Reading a nanobody interface on an ABC transporter ATP-binding protein, swap by swap

The starting design is a 115-residue nanobody set against an ABC transporter ATP-binding protein from Gammaproteobacteria. All structures and binding effects described here are computed, and none is measured.

Target: MRFLISPFVGAGKIKFGMTPDQVRLLLGEVFDSFKRTEEYVFPCDYFENLGVFAYYNASGVLEAIEFTEPAVPEFEEMDLLKIHFKDLITYLSDKDKDLEVESDSLTSHVLGIGAYAPDADDNTSLPAESIIVFENGYYD

Starting design: EVQLVESGGGLVQAGESLRLSCAASGSDRSFNFMGWYRQPPGKQREGVAAITASGIELYAESVKGRFAISKANAKNTVYLQMNSLRPEDTAVYYCKVLLRGVIYWGQGTQVTVSS

This is the structural model for those sequences.
């Protein structure tokens, strides 16, 4: 499924601020619900067949979306899970001069986009394993 | 080809602990998702705990605070520490991994918790 990223708005038909029921209505009924280690309040929903994790904040609304294959997170018509991690760094650096780059990840606070590439220390020619998009202030 | 080797199941009394392990082999790449599911007697398989590619730990509500998932970085091995076990935790526990959109399941290991 294609998820067109709109920075700080959402991806595809799901938007930050939606409730779990609203997201489930849009993505379908096949999901596993989990809790993150920090809070007792709301689930993380894993839509396995779509490759989507929906993360809800303490108020019970969508604050971040994480994509893995087979999801297609697109930004400016580029599938961010298909390009090499080194090319993703270059691409996002052109759009965010303050792009945070670690040995195995990147984060753009300007675009609300992050990527995780656990094998990048060994080979930056591999794509990222996941893309996260997040609401403004998610990492504050 | 990806292969999963599960271990650590058994019979224990309520309140005791077990540690499950799942070693994944046959890939040079890190898995997008490594986790544990369980099938209680006469019920559908349900998620228990998982670690995402970004290192986020996920738990079912029924096990949060009692179970802890962890990953060994060098070997694509995931562990499930199960503390304060209850009779309702009795199930066949399955390792599950996701690599590049493909799902792999272990054969399952029995956990039985007697009162």

Numbering runs sequentially along each chain rather than by an antibody scheme. The binder's CDR2 lies across the target's strands, touching F34, K35, R36, F53, Y55 and Y116. From CDR1, F33 rests on target Y46 and F53, while R29, S30 and N32 meet target L126, D119 and E129 respectively. In CDR3, K96 and R100 form salt bridges with target E48 and E69. The framework joins in too, with Y37 hydrogen-bonding to target D32. Each candidate is made from the running best and compared with it.

Problem: What does N32S do in the binder's CDR1?

Solution: Predicted affinity increases, and N32S enters the running best. Asparagine hydrogen-bonds to the side chain and backbone of target E129, whereas serine only grazes T68 and E129. The lost bonds do not explain a gain, though a smaller residue may fit more easily.

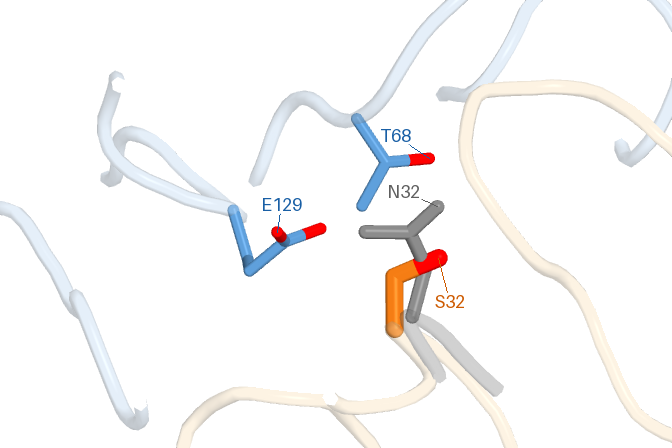
N32S beside target T68 and E129, with the old side chain gray, the new one orange and target residues blue. In every panel, a dashed line is a polar contact in that particular model; the text goes by what most predictions agree on, which may be fewer bonds.

Problem: How does the binder fare with T52P+E57L in CDR2?

Solution: It is predicted to bind more tightly, and both swaps are kept. Position 52 still packs on target F53, and position 57 keeps its backbone hydrogen bond with target T37. Nearby, binder A53 gains contact with target E129, and the backbone of binder S54 bonds to target E66. Proline may steady the loop, or losing a negative charge may suit this acidic target, but the effects cannot be separated.

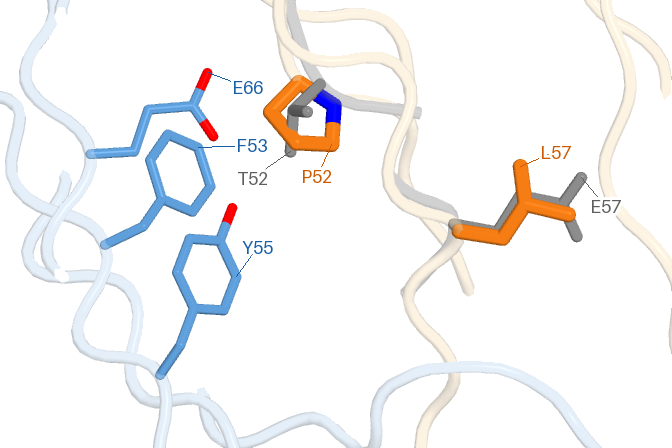
T52P+E57L with target F53, Y55 and E66.

Problem: What follows from S32R, a long, positive side chain in CDR1?

Solution: Predicted affinity decreases sharply, so serine stays. Arginine replaces light contact with salt bridges to target E69 and E129, which looks attractive and leaves the loss unexplained. One inference is that the site has little room, and that fitting arginine costs more than its charge repays.

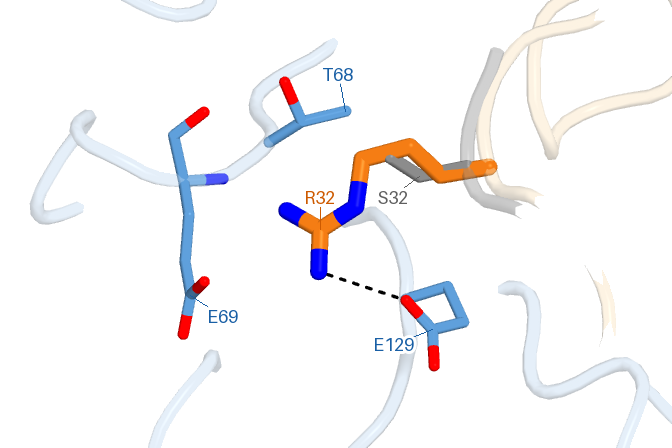
S32R among target T68, E69 and E129.

Problem: Two positions earlier, what is the effect of S30D?

Solution: The swap is predicted to be deleterious and is dropped. Both residues pack on target P118 and bond to target D119 through the backbone. Serine's hydroxyl also bonds to D119, whereas aspartate puts a negative charge beside it. Trading a hydrogen bond for repulsion is the likely cost.

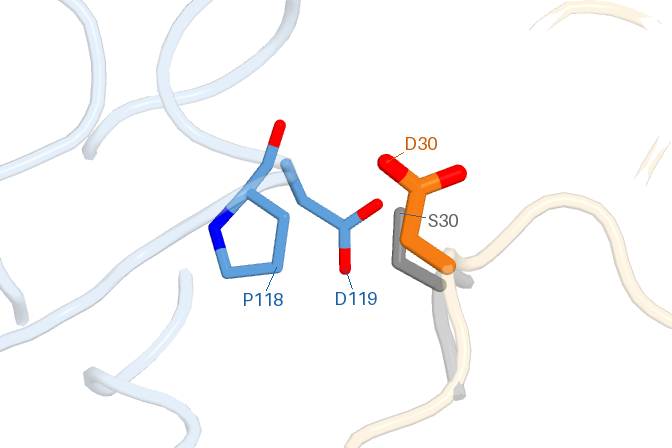
S30D next to target P118 and D119.

Problem: In CDR2, how does P52K compare with the running best?

Solution: It is a poorer predicted binder, and proline remains. Lysine keeps the packing on target F53 and adds a hydrogen bond to Y55 and a salt bridge to E66. However, binder S54 loses its bonds to E66, and binder A53 leaves target E129. Lysine seems to win its partners at its neighbours' expense.

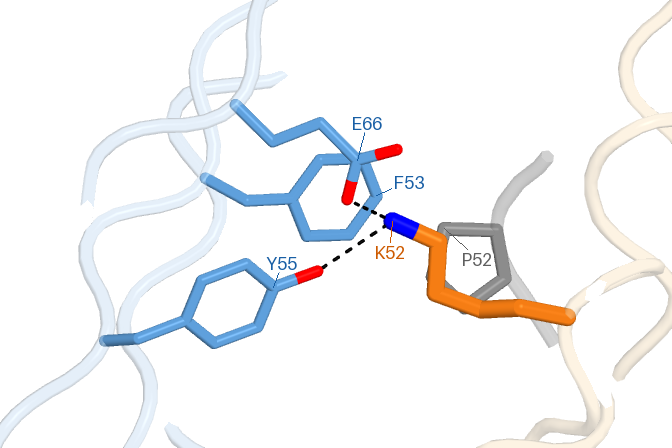
P52K with target F53, Y55 and E66.

Problem: What happens with F33K in CDR1?

Solution: This is predicted to be severely damaging and is discarded. Phenylalanine lies against target Y46 and F53, but with lysine no reliable binding arrangement emerges, so its contacts are unknown. Burying a charge against those aromatic rings is plausibly too costly.

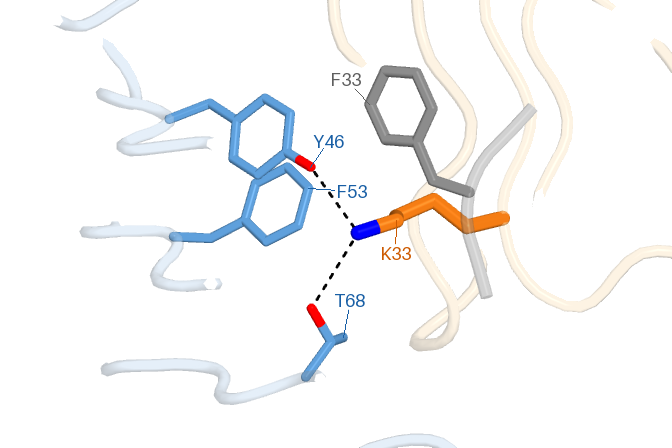
F33K near target Y46, F53 and T68.

Problem: How does S32F+L58F+Y59F, spanning CDR1 and CDR2, turn out?

Solution: Predicted affinity falls steeply, and none of the swaps is kept. In the running best, binder L58 nestles among target F34, R36, C44 and F53, Y59 pairs its backbone with target K35, and S32 makes only light contact. The candidate has no dependable pose. Rings at 32 or 58 could crowd the interface, but no single swap can be blamed.

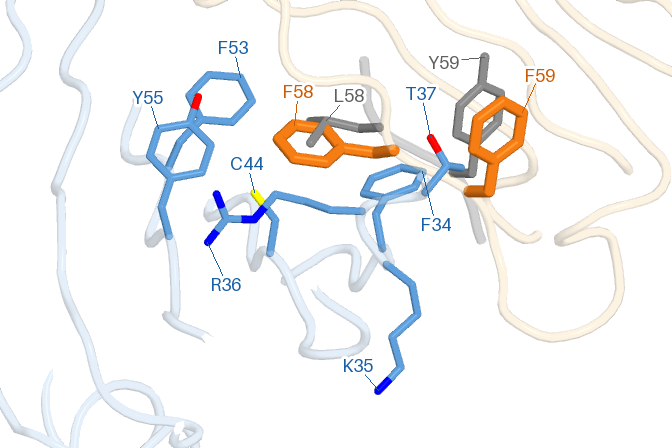
L58F+Y59F with target F34, K35, R36, T37, C44, F53 and Y55.

Problem: Back in CDR1, what does F33M do?

Solution: The swap is predicted to be beneficial and joins the running best. Methionine packs on the same target residues, Y46 and F53, and binder P52 gains contact with target E66. Flexible like lysine but uncharged, methionine may mould itself to this hydrophobic patch better than a rigid ring does.

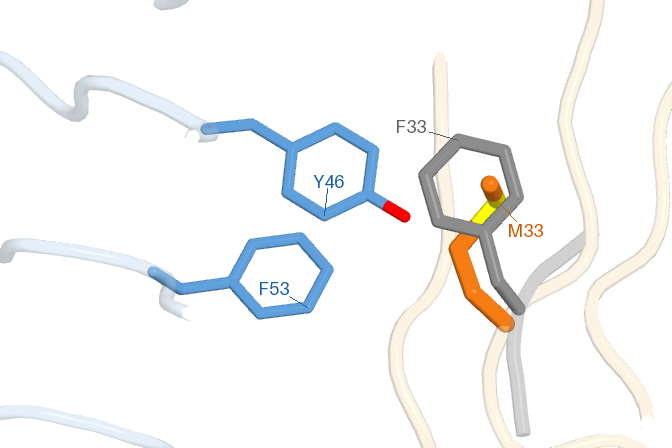
F33M against target Y46 and F53.

Problem: What comes of L98V+L99I in CDR3?

Solution: The pair is predicted to be neutral, leaving the running best unchanged. Binder L98 brushes target Y46, T68 and E69, and valine brushes only Y46. Neither residue at 99 holds a lasting contact. These side chains probably contribute little.

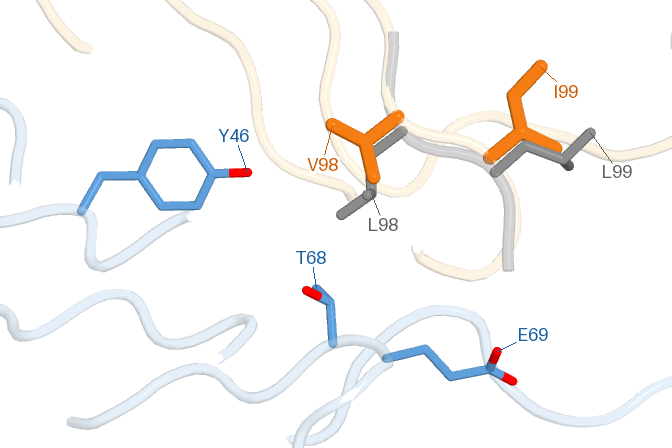
L98V+L99I near target Y46, T68 and E69.

Problem: What if all three loops change, through M33Y+A50L+G101W?

Solution: The candidate is predicted to bind far more weakly and is set aside. Beforehand, binder M33 packs on target Y46 and F53, A50 skims target F34, and G101 skims target E69 and P70. Afterwards, the complex cannot be placed with confidence. Every swap adds bulk, so crowding is plausible, though its source is unresolved.

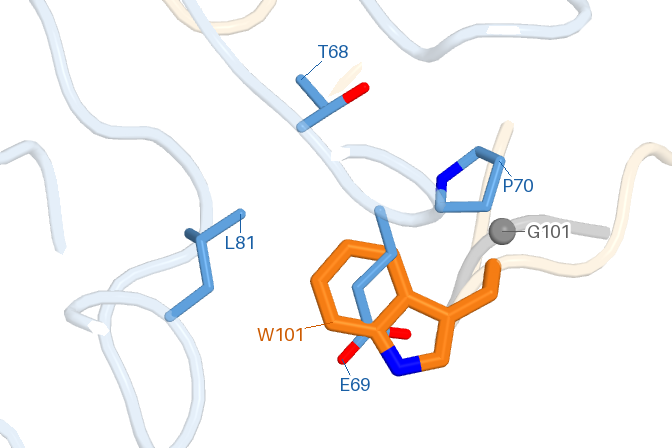
G101W overlaid on the earlier design's pose, with target T68, E69, P70 and L81.

Problem: How does the binder respond to I103S in CDR3?

Solution: The swap is predicted to be tolerated, with no clear gain, so it is not adopted here. Isoleucine packs on target E48, in a helix, while serine scarcely reaches it. Binder R100 gains a salt bridge to target E69. Hydrophobic bulk seems dispensable at 103.

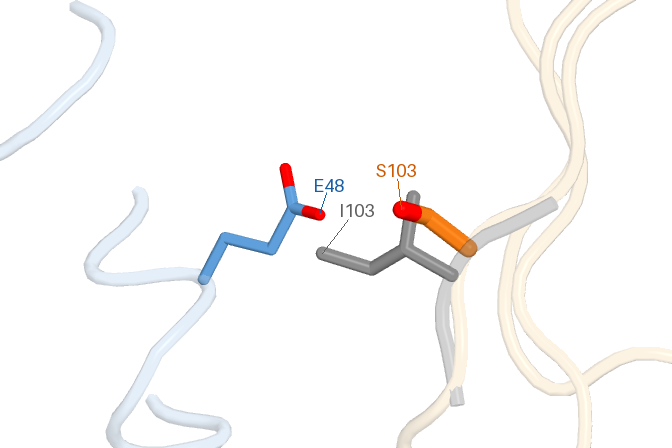
I103S beside target E48.

Problem: What is the result of R29K+L57P, in CDR1 and CDR2?

Solution: This is a much poorer predicted binder, and both swaps are dropped. In the running best, binder R29 forms a salt bridge with target E129. Lysine only grazes target D119 and L126, and binder R100 takes up E129 instead. Proline at 57 retains the backbone bond to target T37, but binder P52 loses target E66. Arginine's reach may matter, or proline may strain CDR2.

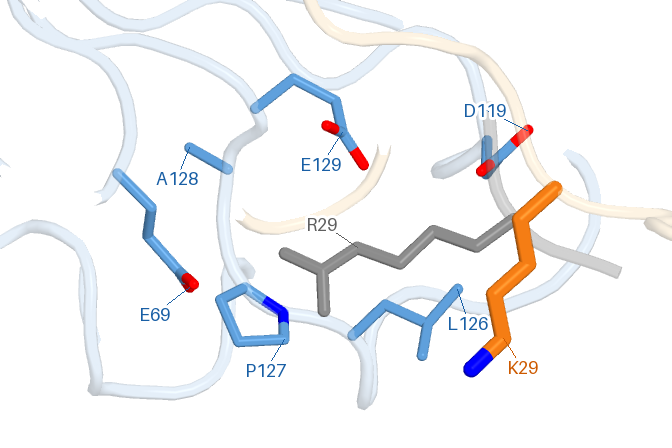
R29K with target E69, D119, L126, P127, A128 and E129.

Problem: Within CDR1, how does R29I+S32N fare?

Solution: Predicted affinity decreases, and the running best stands. Isoleucine packs on target D119 but gives up the salt bridge to E129. Serine at 32 by now touches target T68 and bonds to E129. Asparagine bonds to both, yet binder M33 slips off target F53. The result fits the earlier preference for serine, although losing arginine could also account for it.

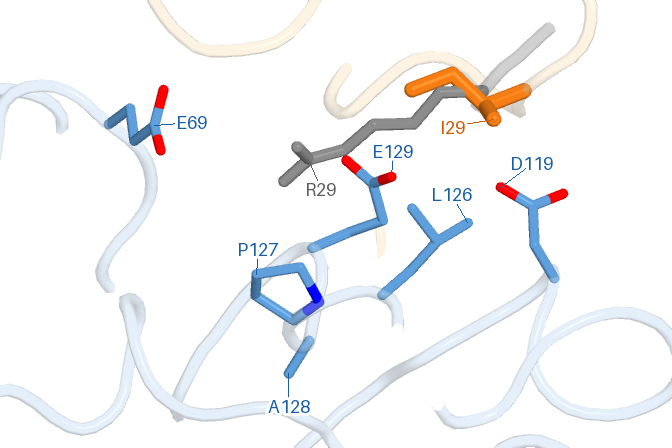
R29I with target E69, D119, L126, P127, A128 and E129.

Problem: What does S54P+L57V do to CDR2?

Solution: The pair is predicted to be strongly deleterious and is not kept. Binder S54 bonds to target E66 through both backbone and side chain. Proline, lacking an amide hydrogen and a hydroxyl, retains only the packing on target Y116. Position 57 also loses its backbone bond to target T37, with valine just brushing K35 and R36. Either loss could loosen the loop.

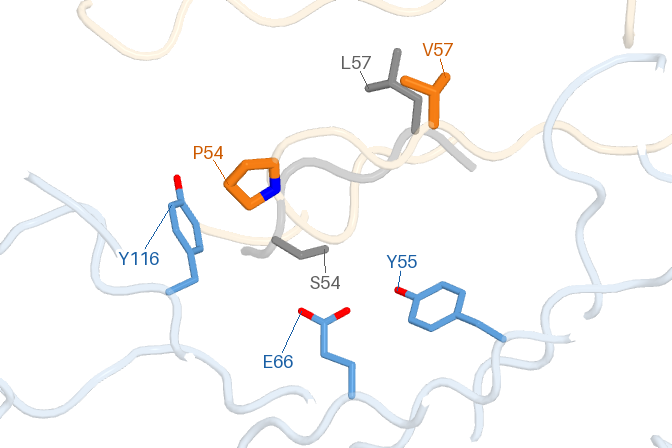
S54P+L57V with target Y55, E66 and Y116.

Problem: What is the effect of F31A, which removes a ring from CDR1?

Solution: Predicted affinity is essentially unchanged, and so is the running best. Phenylalanine has only marginal contact with target E129, and alanine has no persistent partner. The ring appears to do little at the interface.

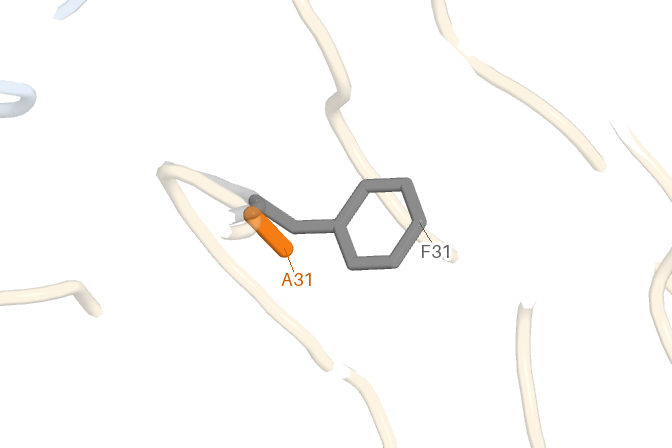
F31A, with no target residue near enough to be drawn.

Problem: What happens when F31A+L98V+I103S are combined?

Solution: The combination is predicted to be advantageous and becomes the running best. Binder A31 stays clear of the target, V98 lightly touches target Y46 and E48, and S103 now hydrogen-bonds to E48. Binder K96 adds packing on E48, A50 settles on target F34, and R29 gains a salt bridge to target D119. Each swap appeared earlier in a neutral candidate, so the benefit seems collective, perhaps because smaller side chains let the surfaces sit closer.

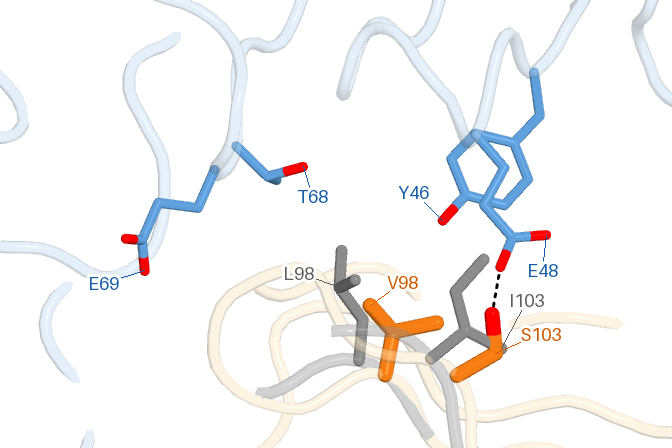
L98V+I103S with target Y46, E48, T68 and E69.

Problem: How does R29S+S30Y in CDR1 compare?

Solution: It is predicted to bind more weakly, so neither swap is taken. Binder R29 bridges to target D119 and E129 and packs on L126, while serine hardly touches D119. Tyrosine at 30 packs on target P118, D119 and E129 but loses the hydrogen bonds to D119. The added packing apparently cannot replace these polar contacts.

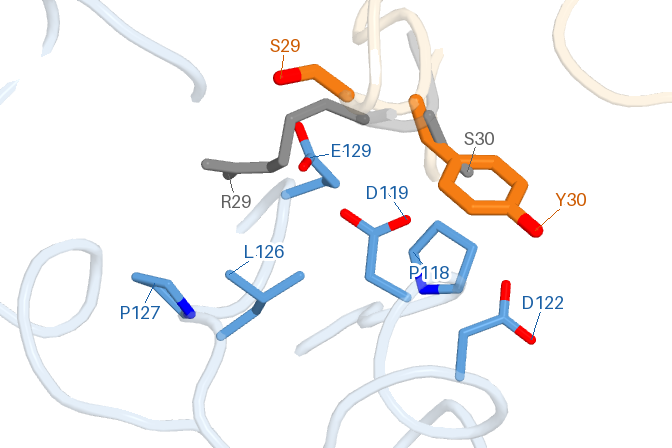
R29S+S30Y with target P118, D119, D122, L126, P127 and E129.

The best design overall carries F31A+N32S+F33M+T52P+E57L+L98V+I103S. It is a far better predicted binder than the start, and its interface is modelled with confidence.

Final design: EVQLVESGGGLVQAGESLRLSCAASGSDRSASMMGWYRQPPGKQREGVAAIPASGILLYAESVKGRFAISKANAKNTVYLQMNSLRPEDTAVYYCKVVLRGVSYWGQGTQVTVSS

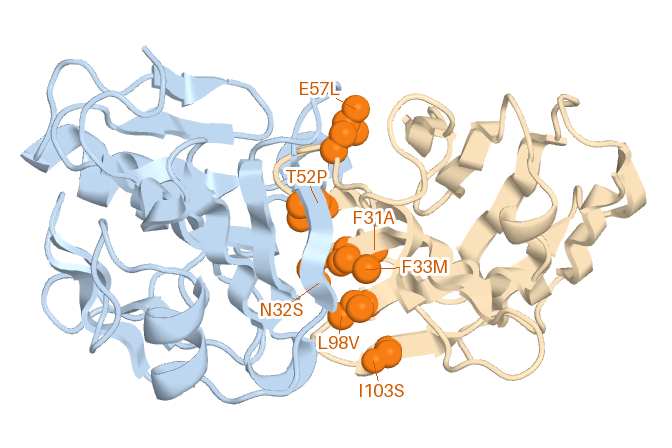
The whole final complex, with the target pale blue, the binder pale orange and side chains that differ from the start as orange spheres.

The predictions favor a hydrophobic centre surrounded by well-placed polar partners. On the binder, methionine at 33 suits target Y46 and F53, compact proline at 52 sits on F53 and E66, and leucine at 58 lies among F34, R36, C44 and F53. Backbone pairing between binder Y59 and target K35 persists from start to finish.

For the target's acidic residues, the favored design offers serine at 30 to D119, serine at 54 to E66 and arginine at 29 to D119 and E129, although 29 and 54 were changed only alongside other positions. Binder K96 and R100, never swapped, pair with target E48 and E69. Position 32 does best with small serine, and smaller side chains at 31, 98 and 103 help when combined.

The predictions argue against a negative charge at 30, lysine at 33 or 52, and arginine at 32. Less certainly, they disfavor proline at 54 or 57 and several bulky additions at once. On this acidic target, a new salt bridge is not enough for a predicted gain, and it is worth checking what the neighbouring residues give up to make room for it.